The target was a bacterial Immunity protein 30 domain-containing protein, possibly a single domain of it, and the binder was a 94-residue minibinder.

Target sequence: MDKNNHIQQLINSRKLSTNEEYELFEGALQALHMSISIDDIADICKAFCDDTKDDEVMFGIIHLIEQLQGEEYLKTIAICTPDMKDAHDWAMTLNKRIINSQKYFEKYIEIIGELEKDYKEKILKLLVDVKNDNPKRFGNKIDMLIERTE

Starting design: GKKEEEKAEKEFEKLLKLMEELVERLEENGEPNEEFNEEFREEYREIRKIARRLRKTASPEFREKMRKELKKAFKELFDNPSPGFEFFEEEERR

The predicted pose of the binder on its target:
Amino acid sequence: MDKNNHIQQLINSRKLSTNEEYELFEGALQALHMSISIDDIADICKAFCDDTKDDEVMFGIIHLIEQLQGEEYLKTIAICTPDMKDAHDWAMTLNKRIINSQKYFEKYIEIIGELEKDYKEKILKLLVDVKNDNPKRFGNKIDMLIERTE
Amino acid sequence: GKKEEEKAEKEFEKLLKLMEELVERLEENGEPNEEFNEEFREEYREIRKIARRLRKTASPEFREKMRKELKKAFKELFDNPSPGFEFFEEEERR
Repeated sequence: MDKNNHIQQLINSRKLSTNEEYELFEGALQALHMSISIDDIADICKAFCDDTKDDEVMFGIIHLIEQLQGEEYLKTIAICTPDMKDAHDWAMTLNKRIINSQKYFEKYIEIIGELEKDYKEKILKLLVDVKNDNPKRFGNKIDMLIERTE
Repeated sequence: GKKEEEKAEKEFEKLLKLMEELVERLEENGEPNEEFNEEFREEYREIRKIARRLRKTASPEFREKMRKELKKAFKELFDNPSPGFEFFEEEERR
């Protein structure tokens, strides 16, 4: 119950347009620190918002959920990020961070390749958006990923 | 006033310069190591201090004016992986 209240507090203050929203958002991040599990990531991702007034503060969500590194984290990101409709730029950032990670990129390809068809199609569509956003940096890696997972 | 606006402008220029230098170091360092991770955390911590100071002291109009530049500058930092647990370990103690 307290965890769900803090997740809702993040969501309710995500615009970060006032000092009150800043205090509520940072307070919720602090309260959730070391308290979350893989099962919480999808709900926490609802707090991402492309229209936020303070991207540096919102980046704290990434610090929070990336504490849960591993295969389960990667799978959860692949499934959840295509559905982040009002946070498409943040969904791309979460994926770019994995693609740019020498430690995790190969595992991410394996995980995506094993997803059920509908989930795989959704993440691959999002990854095309990542490629189009910066073809020089991501084009070769994403082309290889798509080839290996189709 | 005018003096406060000039102070905010200087702080913003410092912030952008630090972010550009940090991004250049990320691009130059192909594989992160412990020394790079430690330096990254210190430089990012300084960037966060300046950004938080501007959020508190700059006028709402100045903050909105520079929001696009902050978003653009932070995007390159955000798109790169955090080094291990060391990146997350020390930020919240401040």

All structures were modelled, and every gain, loss or tie in binding was computed, not measured.

The starting binder met the target mainly through its second and third helices. On helix 2, Arg48 and Arg52 paired with target Glu56, and Arg52 also reached Glu26 and Tyr22. On helix 3, Phe74 lay against target Glu56, Phe78 rested on Asp55, Phe59 and Trp90, and Asp79 formed a salt bridge with Lys96. A loop followed, its Pro81 touching target Asn100 and Ser101.

## Variant 1: position 81

With Pro81Thr, predicted affinity went sharply up. The proline, just past helix 3, had rested on target Asn100 and Ser101. Threonine hydrogen-bonded to target Arg97 and made a backbone hydrogen bond to Asn100. The pose shifted, adding a backbone bond from binder Ser82 to Arg97 and a salt bridge from binder Lys71 to target Asp55. A small polar residue, with a freer backbone than proline, probably suited this polar surface. The variant became the running best.

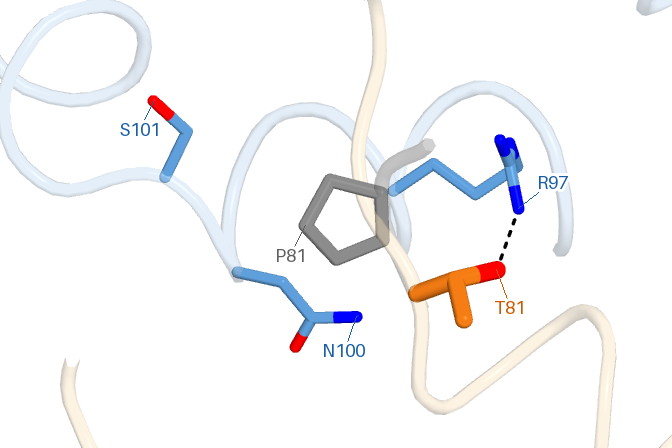
Pro81Thr beside target Arg97, Asn100 and Ser101, with the old side chain gray, the new one orange and target residues blue. Here and below, any dashes link polar atoms that lie close in one sampled model; some don't hold up in repeat predictions, and the text doesn't count them.

## Variant 2: positions 52, 55 and 92

Arg52Leu + Arg55Lys + Glu92Met was predicted to weaken binding greatly. On helix 2, Arg52 had bridged target Glu26 and Glu56, whereas uncharged leucine only grazed Tyr22. Lys55 traded the arginine's packing on target Tyr22 for salt bridges to Asp54 and Glu56. Loop position 92 lost a faint touch on target His33. The missing charge at 52 was a plausible cause, though it was not isolated. The swaps were dropped.

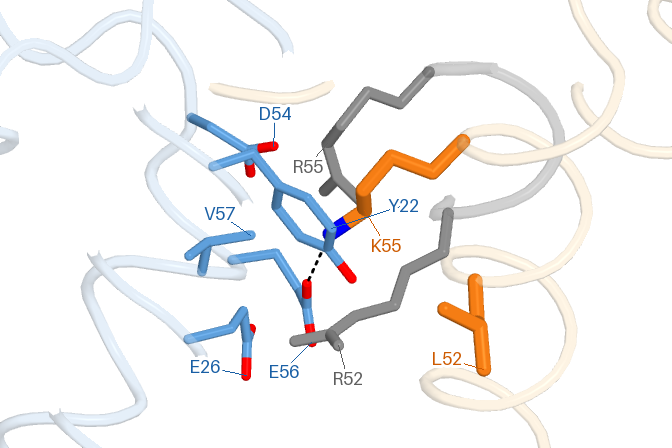
Arg55Lys and Arg52Leu near target Tyr22, Glu26, Asp54 and Glu56.

## Variant 3: positions 55, 75 and 78

The computed effect of Arg55Pro + Lys75Asp + Phe78Leu was strongly negative. Proline, a poor fit for a helix, gave up the contact with target Tyr22. On helix 3, Asp75 replaced a loosely placed lysine and set a negative charge near target Asp55. Leu78 still reached target Phe59 and Trp90, but exchanged Asp55 for Thr93. The pose moved, and binder Arg52 lost target Glu26. Any of the swaps could have contributed, and none was kept.

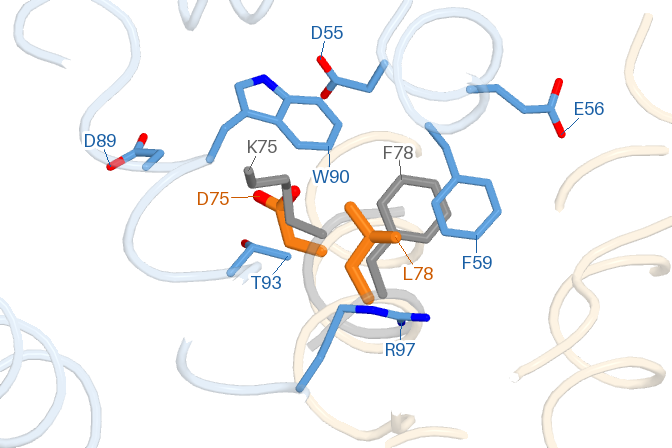
Phe78Leu and Lys75Asp among target Asp55, Phe59, Trp90 and Thr93.

## Variant 4: position 88

For Phe88Ala, predicted affinity was about flat. Neither side chain at this loop position held a lasting contact with the target, so the ring appeared dispensable in this pose. The running best stood.

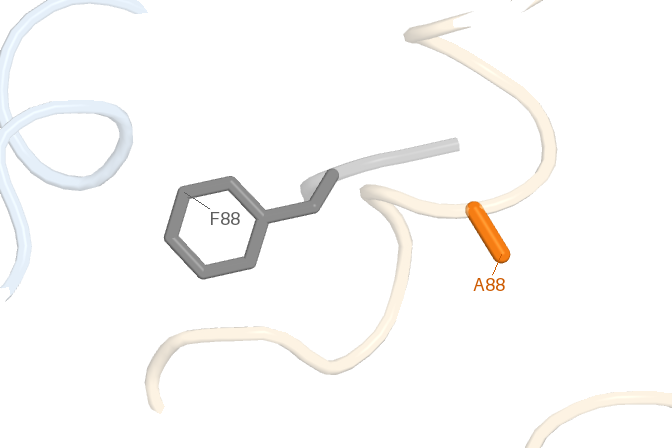
Phe88Ala, with the old binder laid onto the new pose and no target residue close enough to draw.

## Variant 5: positions 48 and 52

Arg48Leu + Arg52Lys weakened modelled binding. Leu48 still lay against target Glu56 but could not form the arginine's salt bridge. Lys52 kept the positive charge yet lost both bridges, to target Glu26 and Glu56. Arginine's longer reach and broader charged head may have mattered on this acidic face. Both arginines stayed.

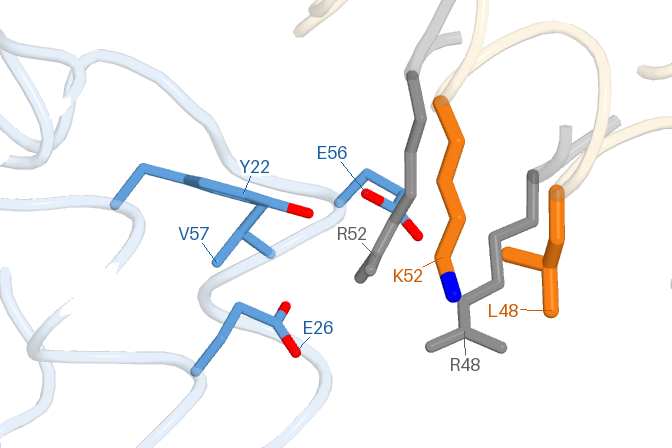
Arg52Lys and Arg48Leu near target Tyr22, Glu26 and Glu56.

## Variant 6: positions 51, 71 and 75

The predicted effect of Ala51Asn + Lys71Arg + Lys75Phe was positive. On helix 2, Ala51 had only brushed target Glu56, while asparagine hydrogen-bonded to it and to Asp54. On helix 3, Arg71 kept the lysine's bond to the backbone of target Asp50 and its bridge to Asp55, and added bridges to Asp50 and Asp89. Phe75 settled against target Asp55, Asp89, Trp90 and Thr93, which lysine had merely skimmed.

Each new side chain seemed to match its surroundings, with hydrogen-bond donors facing carboxylates and a ring covering the tryptophan patch. Their separate shares were unknown, and all were carried into the new running best.

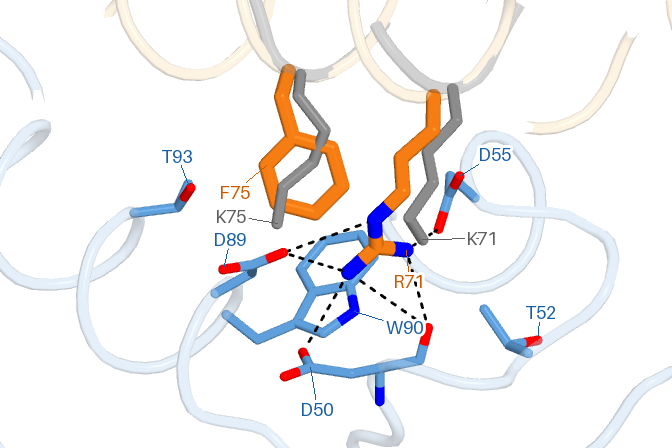
Lys71Arg and Lys75Phe against target Asp50, Asp55, Asp89, Trp90 and Thr93.

## Variant 7: positions 75 and 81

With Phe75Trp + Thr81Tyr, computed affinity went far down. Trp75 retained target Asp89, Trp90 and Thr93 but lost Asp55. Tyr81 made only a backbone bond to target Arg97, in place of threonine's bonds to Arg97 and Asn100. The pose shifted, and binder Arg71 lost its bridge to target Asp50. One or both larger side chains may have been too bulky, and the pair was discarded.

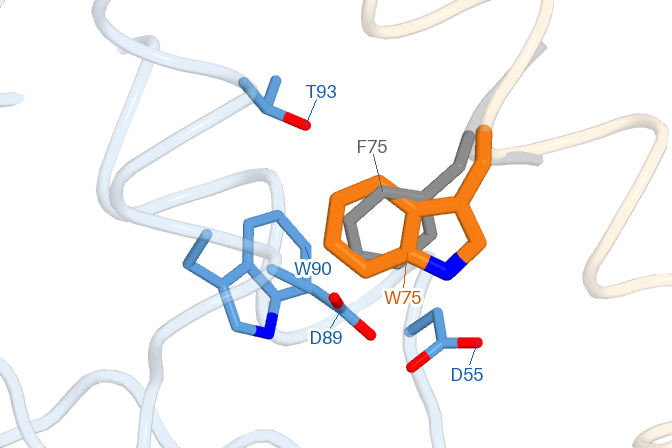
Phe75Trp beside target Asp55, Asp89, Trp90 and Thr93.

## Variant 8: positions 44 and 74

Tyr44Met + Phe74Leu was expected to weaken binding. Met44, on helix 2, leaned on target Glu56, which tyrosine had hardly reached. Leu74 kept the ring's contact with Glu56 and added target Asp55, while binder Phe78 lost Asp55. These contacts did not clearly explain the decline. Neither swap was retained.

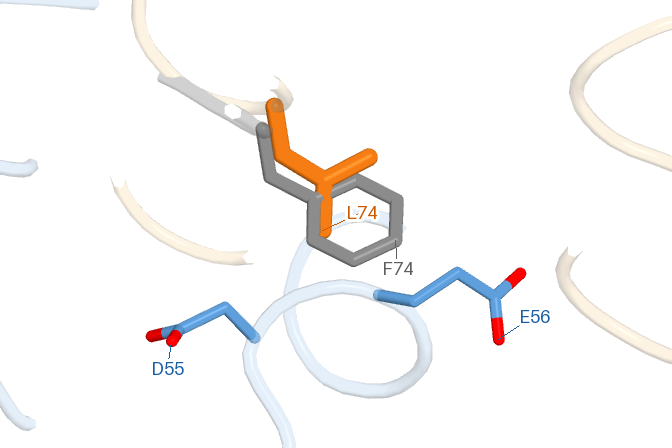
Phe74Leu next to target Asp55 and Glu56.

## Variant 9: positions 67, 74 and 75

The modelled effect of Arg67Phe + Phe74Thr + Phe75Val, all on helix 3, was strongly negative. Phe67 still lay on target Lys53 but lacked the arginine's hydrogen bond to the Thr52 backbone. Thr74 touched target Asp55 instead of Glu56, and Val75 lost hold of the Trp90 patch. Binder Arg71 also lost its bridges to target Asp50 and Asp89. Short, branched side chains probably filled the interface poorly and may have made the helix less stable. The set was dropped.

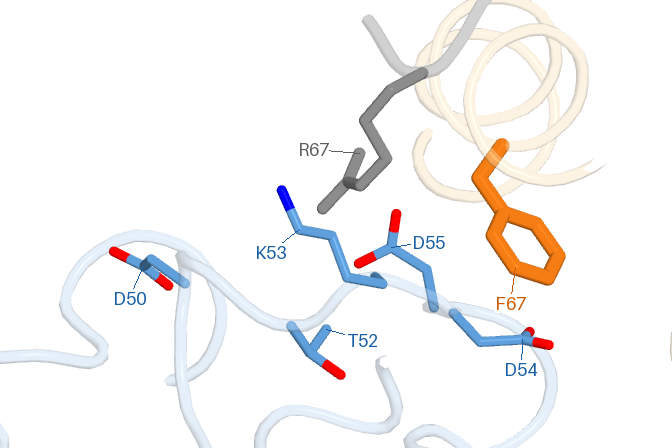
Arg67Phe near target Thr52, Lys53 and Asp54.

## Variant 10: positions 51 and 79

For Asn51Gln + Asp79Pro, predicted affinity fell steeply. The variant could not be placed on the target with confidence, so its contacts were unknown. Asn51 had bonded to target Asp54 and Glu56. Asp79 had paired with target Lys96 and hydrogen-bonded to Thr93, with backbone bonds to Asn100 and Arg137. Proline would remove that charge and could distort the end of helix 3, although the longer glutamine could not be excluded as a cause. Neither was kept.

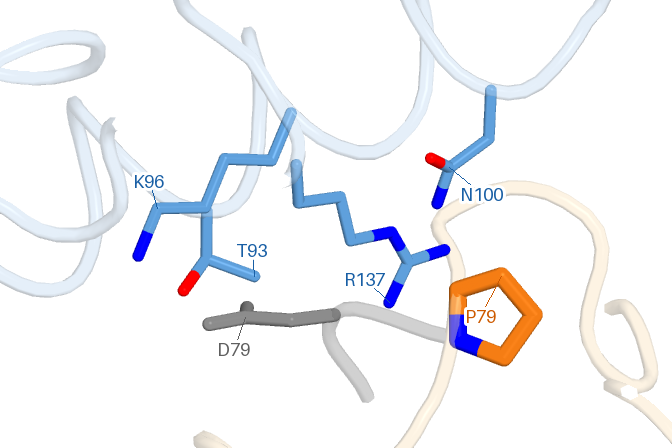
Asp79Pro laid onto the earlier design's pose, with target Thr93, Lys96, Asn100 and Arg137.

## Variant 11: positions 75 and 78

Phe75Leu + Phe78Ser lowered the computed binding strength. Of the target residues under the two rings, Leu75 retained only Asp89 and Ser78 only Phe59. Neither reached Trp90, and uncovering that hydrophobic surface was a likely cost. Both phenylalanines stayed.

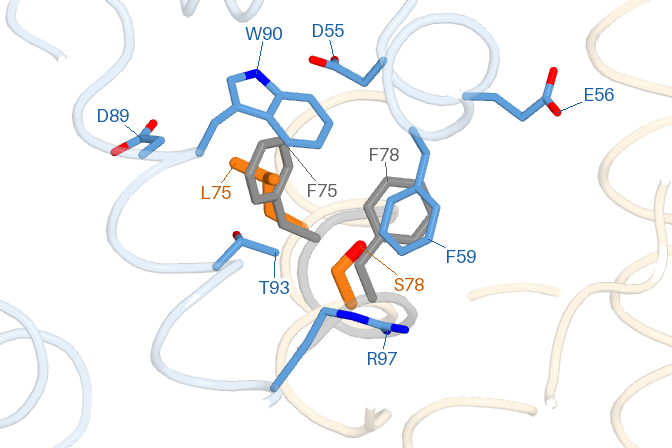
Phe78Ser and Phe75Leu near target Phe59, Asp89 and Trp90.

## Variant 12: positions 75 and 93

The predicted effect of Phe75Met + Arg93Ala was roughly neutral. Met75 preserved the packing on target Asp55, Asp89 and Trp90, missing only Thr93, so a long, flexible hydrophobic chain could apparently stand in for the ring. In the binder's tail, Ala93 only grazed target His33 and His63, where arginine had rested on His63. The running best was unchanged.

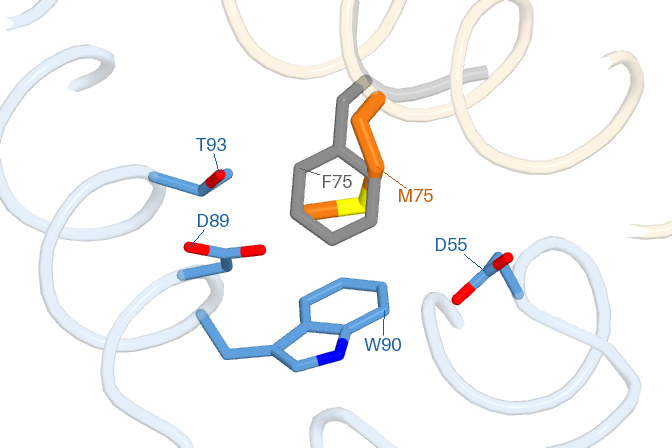
Phe75Met against target Asp55, Asp89, Trp90 and Thr93.

## Variant 13: position 82

With Ser82Ala, modelled affinity stayed about level. Both loop residues made a backbone hydrogen bond to target Arg97 and nestled against Asn100 and Ser101, suggesting that the hydroxyl added little. Serine was kept.

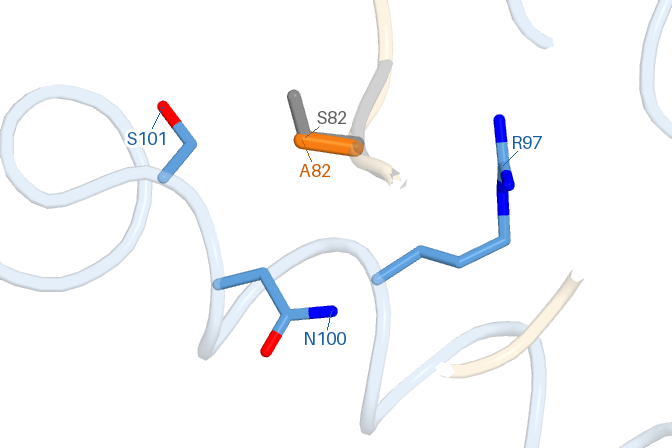
Ser82Ala beside target Arg97, Asn100 and Ser101.

## Variant 14: positions 87 and 94

Phe87Glu + Arg94Glu left predicted binding essentially unchanged. In the tail, Phe87 had lain on target Phe59 and Arg94 had brushed target Gln30, while neither glutamate found a stable partner. Those contacts seemed minor, or were offset by new packing such as binder Pro83 on target Gln69. The swaps were not adopted.

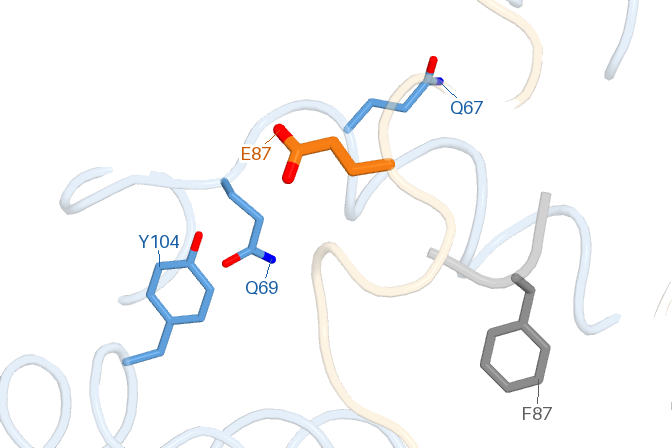
Phe87Glu, with the old binder laid onto the new pose, near target Gln67, Gln69 and Tyr104.

## Variant 15: positions 88 and 94

The computed effect of Phe88Ala + Arg94Gly was about neutral. In this background Phe88 touched target His63, but alanine did too. Gly94 lost only the faint contact with target Gln30. The tail again appeared tolerant of change, and the running best held.

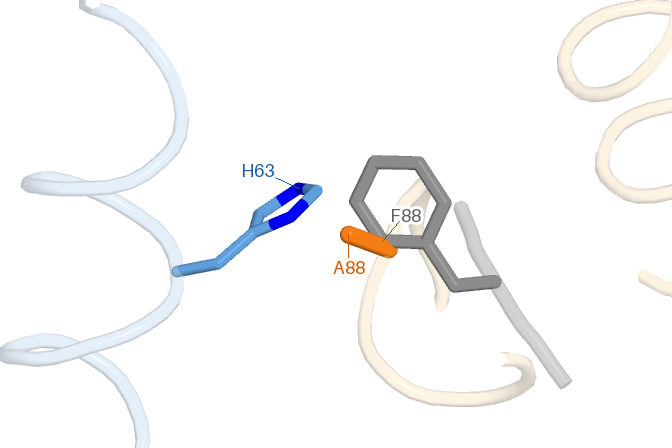
Phe88Ala beside target His63.

## Variant 16: positions 37 and 89

With Asn37Arg + Glu89Ala, predicted affinity went up. Neither position 37 on helix 2 nor position 89 in the tail engaged the target consistently, before or after. Binder Glu86 gained a hydrogen bond to target His63, but the contacts offered no direct explanation. A more positive net charge might have suited the target's acidic face. Both swaps were carried forward.

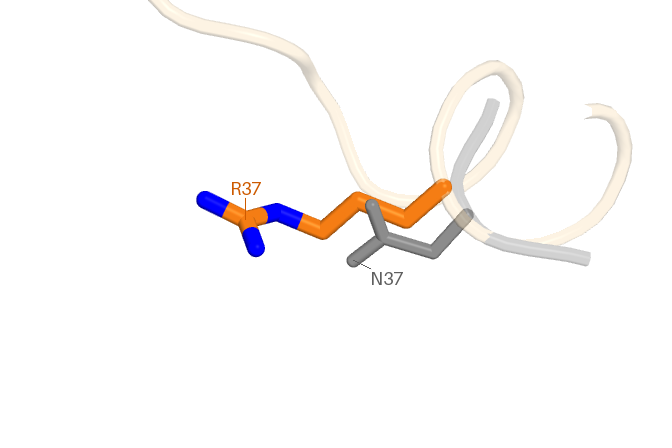
Asn37Arg, with no target residue close enough to draw.

## The overall best

Variant 16 was the best design, carrying Asn37Arg + Ala51Asn + Lys71Arg + Lys75Phe + Pro81Thr + Glu89Ala. It was predicted to bind far better than the start, with a confidently modelled interface.

Final design: GKKEEEKAEKEFEKLLKLMEELVERLEENGEPNEEFREEFREEYREIRKINRRLRKTASPEFREKMRKELRKAFFELFDNTSPGFEFFAEEERR

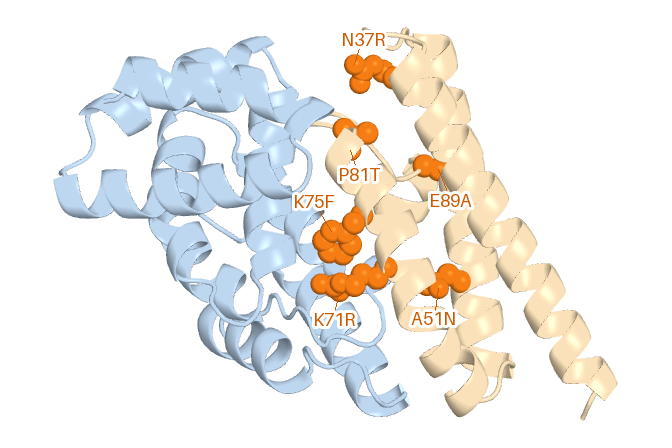
The whole final complex, with the target pale blue, the binder pale orange and side chains that differ from the start as orange spheres.

## What the predictions favored

The predictions favored hydrogen-bond donors and positive charge against the target's acidic residues: binder Arg48 at Glu56, Arg52 at Glu26, Asn51 at Asp54 and Glu56, and Arg71 among Asp50, Asp55 and Asp89. Over target Phe59 and Trp90, they favored substantial hydrophobic side chains, with phenylalanine at binder 78 and phenylalanine or methionine at 75, flanked by Phe74. Near target Lys96, Arg97 and Asn100, they favored acidic Asp79 and small, polar Thr81, the only gain traced to a single swap. Binder positions 82, 87, 88, 93 and 94 tolerated the replacements tried.

The warnings came from combined swaps and were less certain individually. The models argued against replacing the arginines at binder 48 and 52, putting proline at helical positions 55 or 79, shrinking the rings at 74, 75 and 78 to short side chains, placing an acid at 75, or enlarging 75 and 81 together.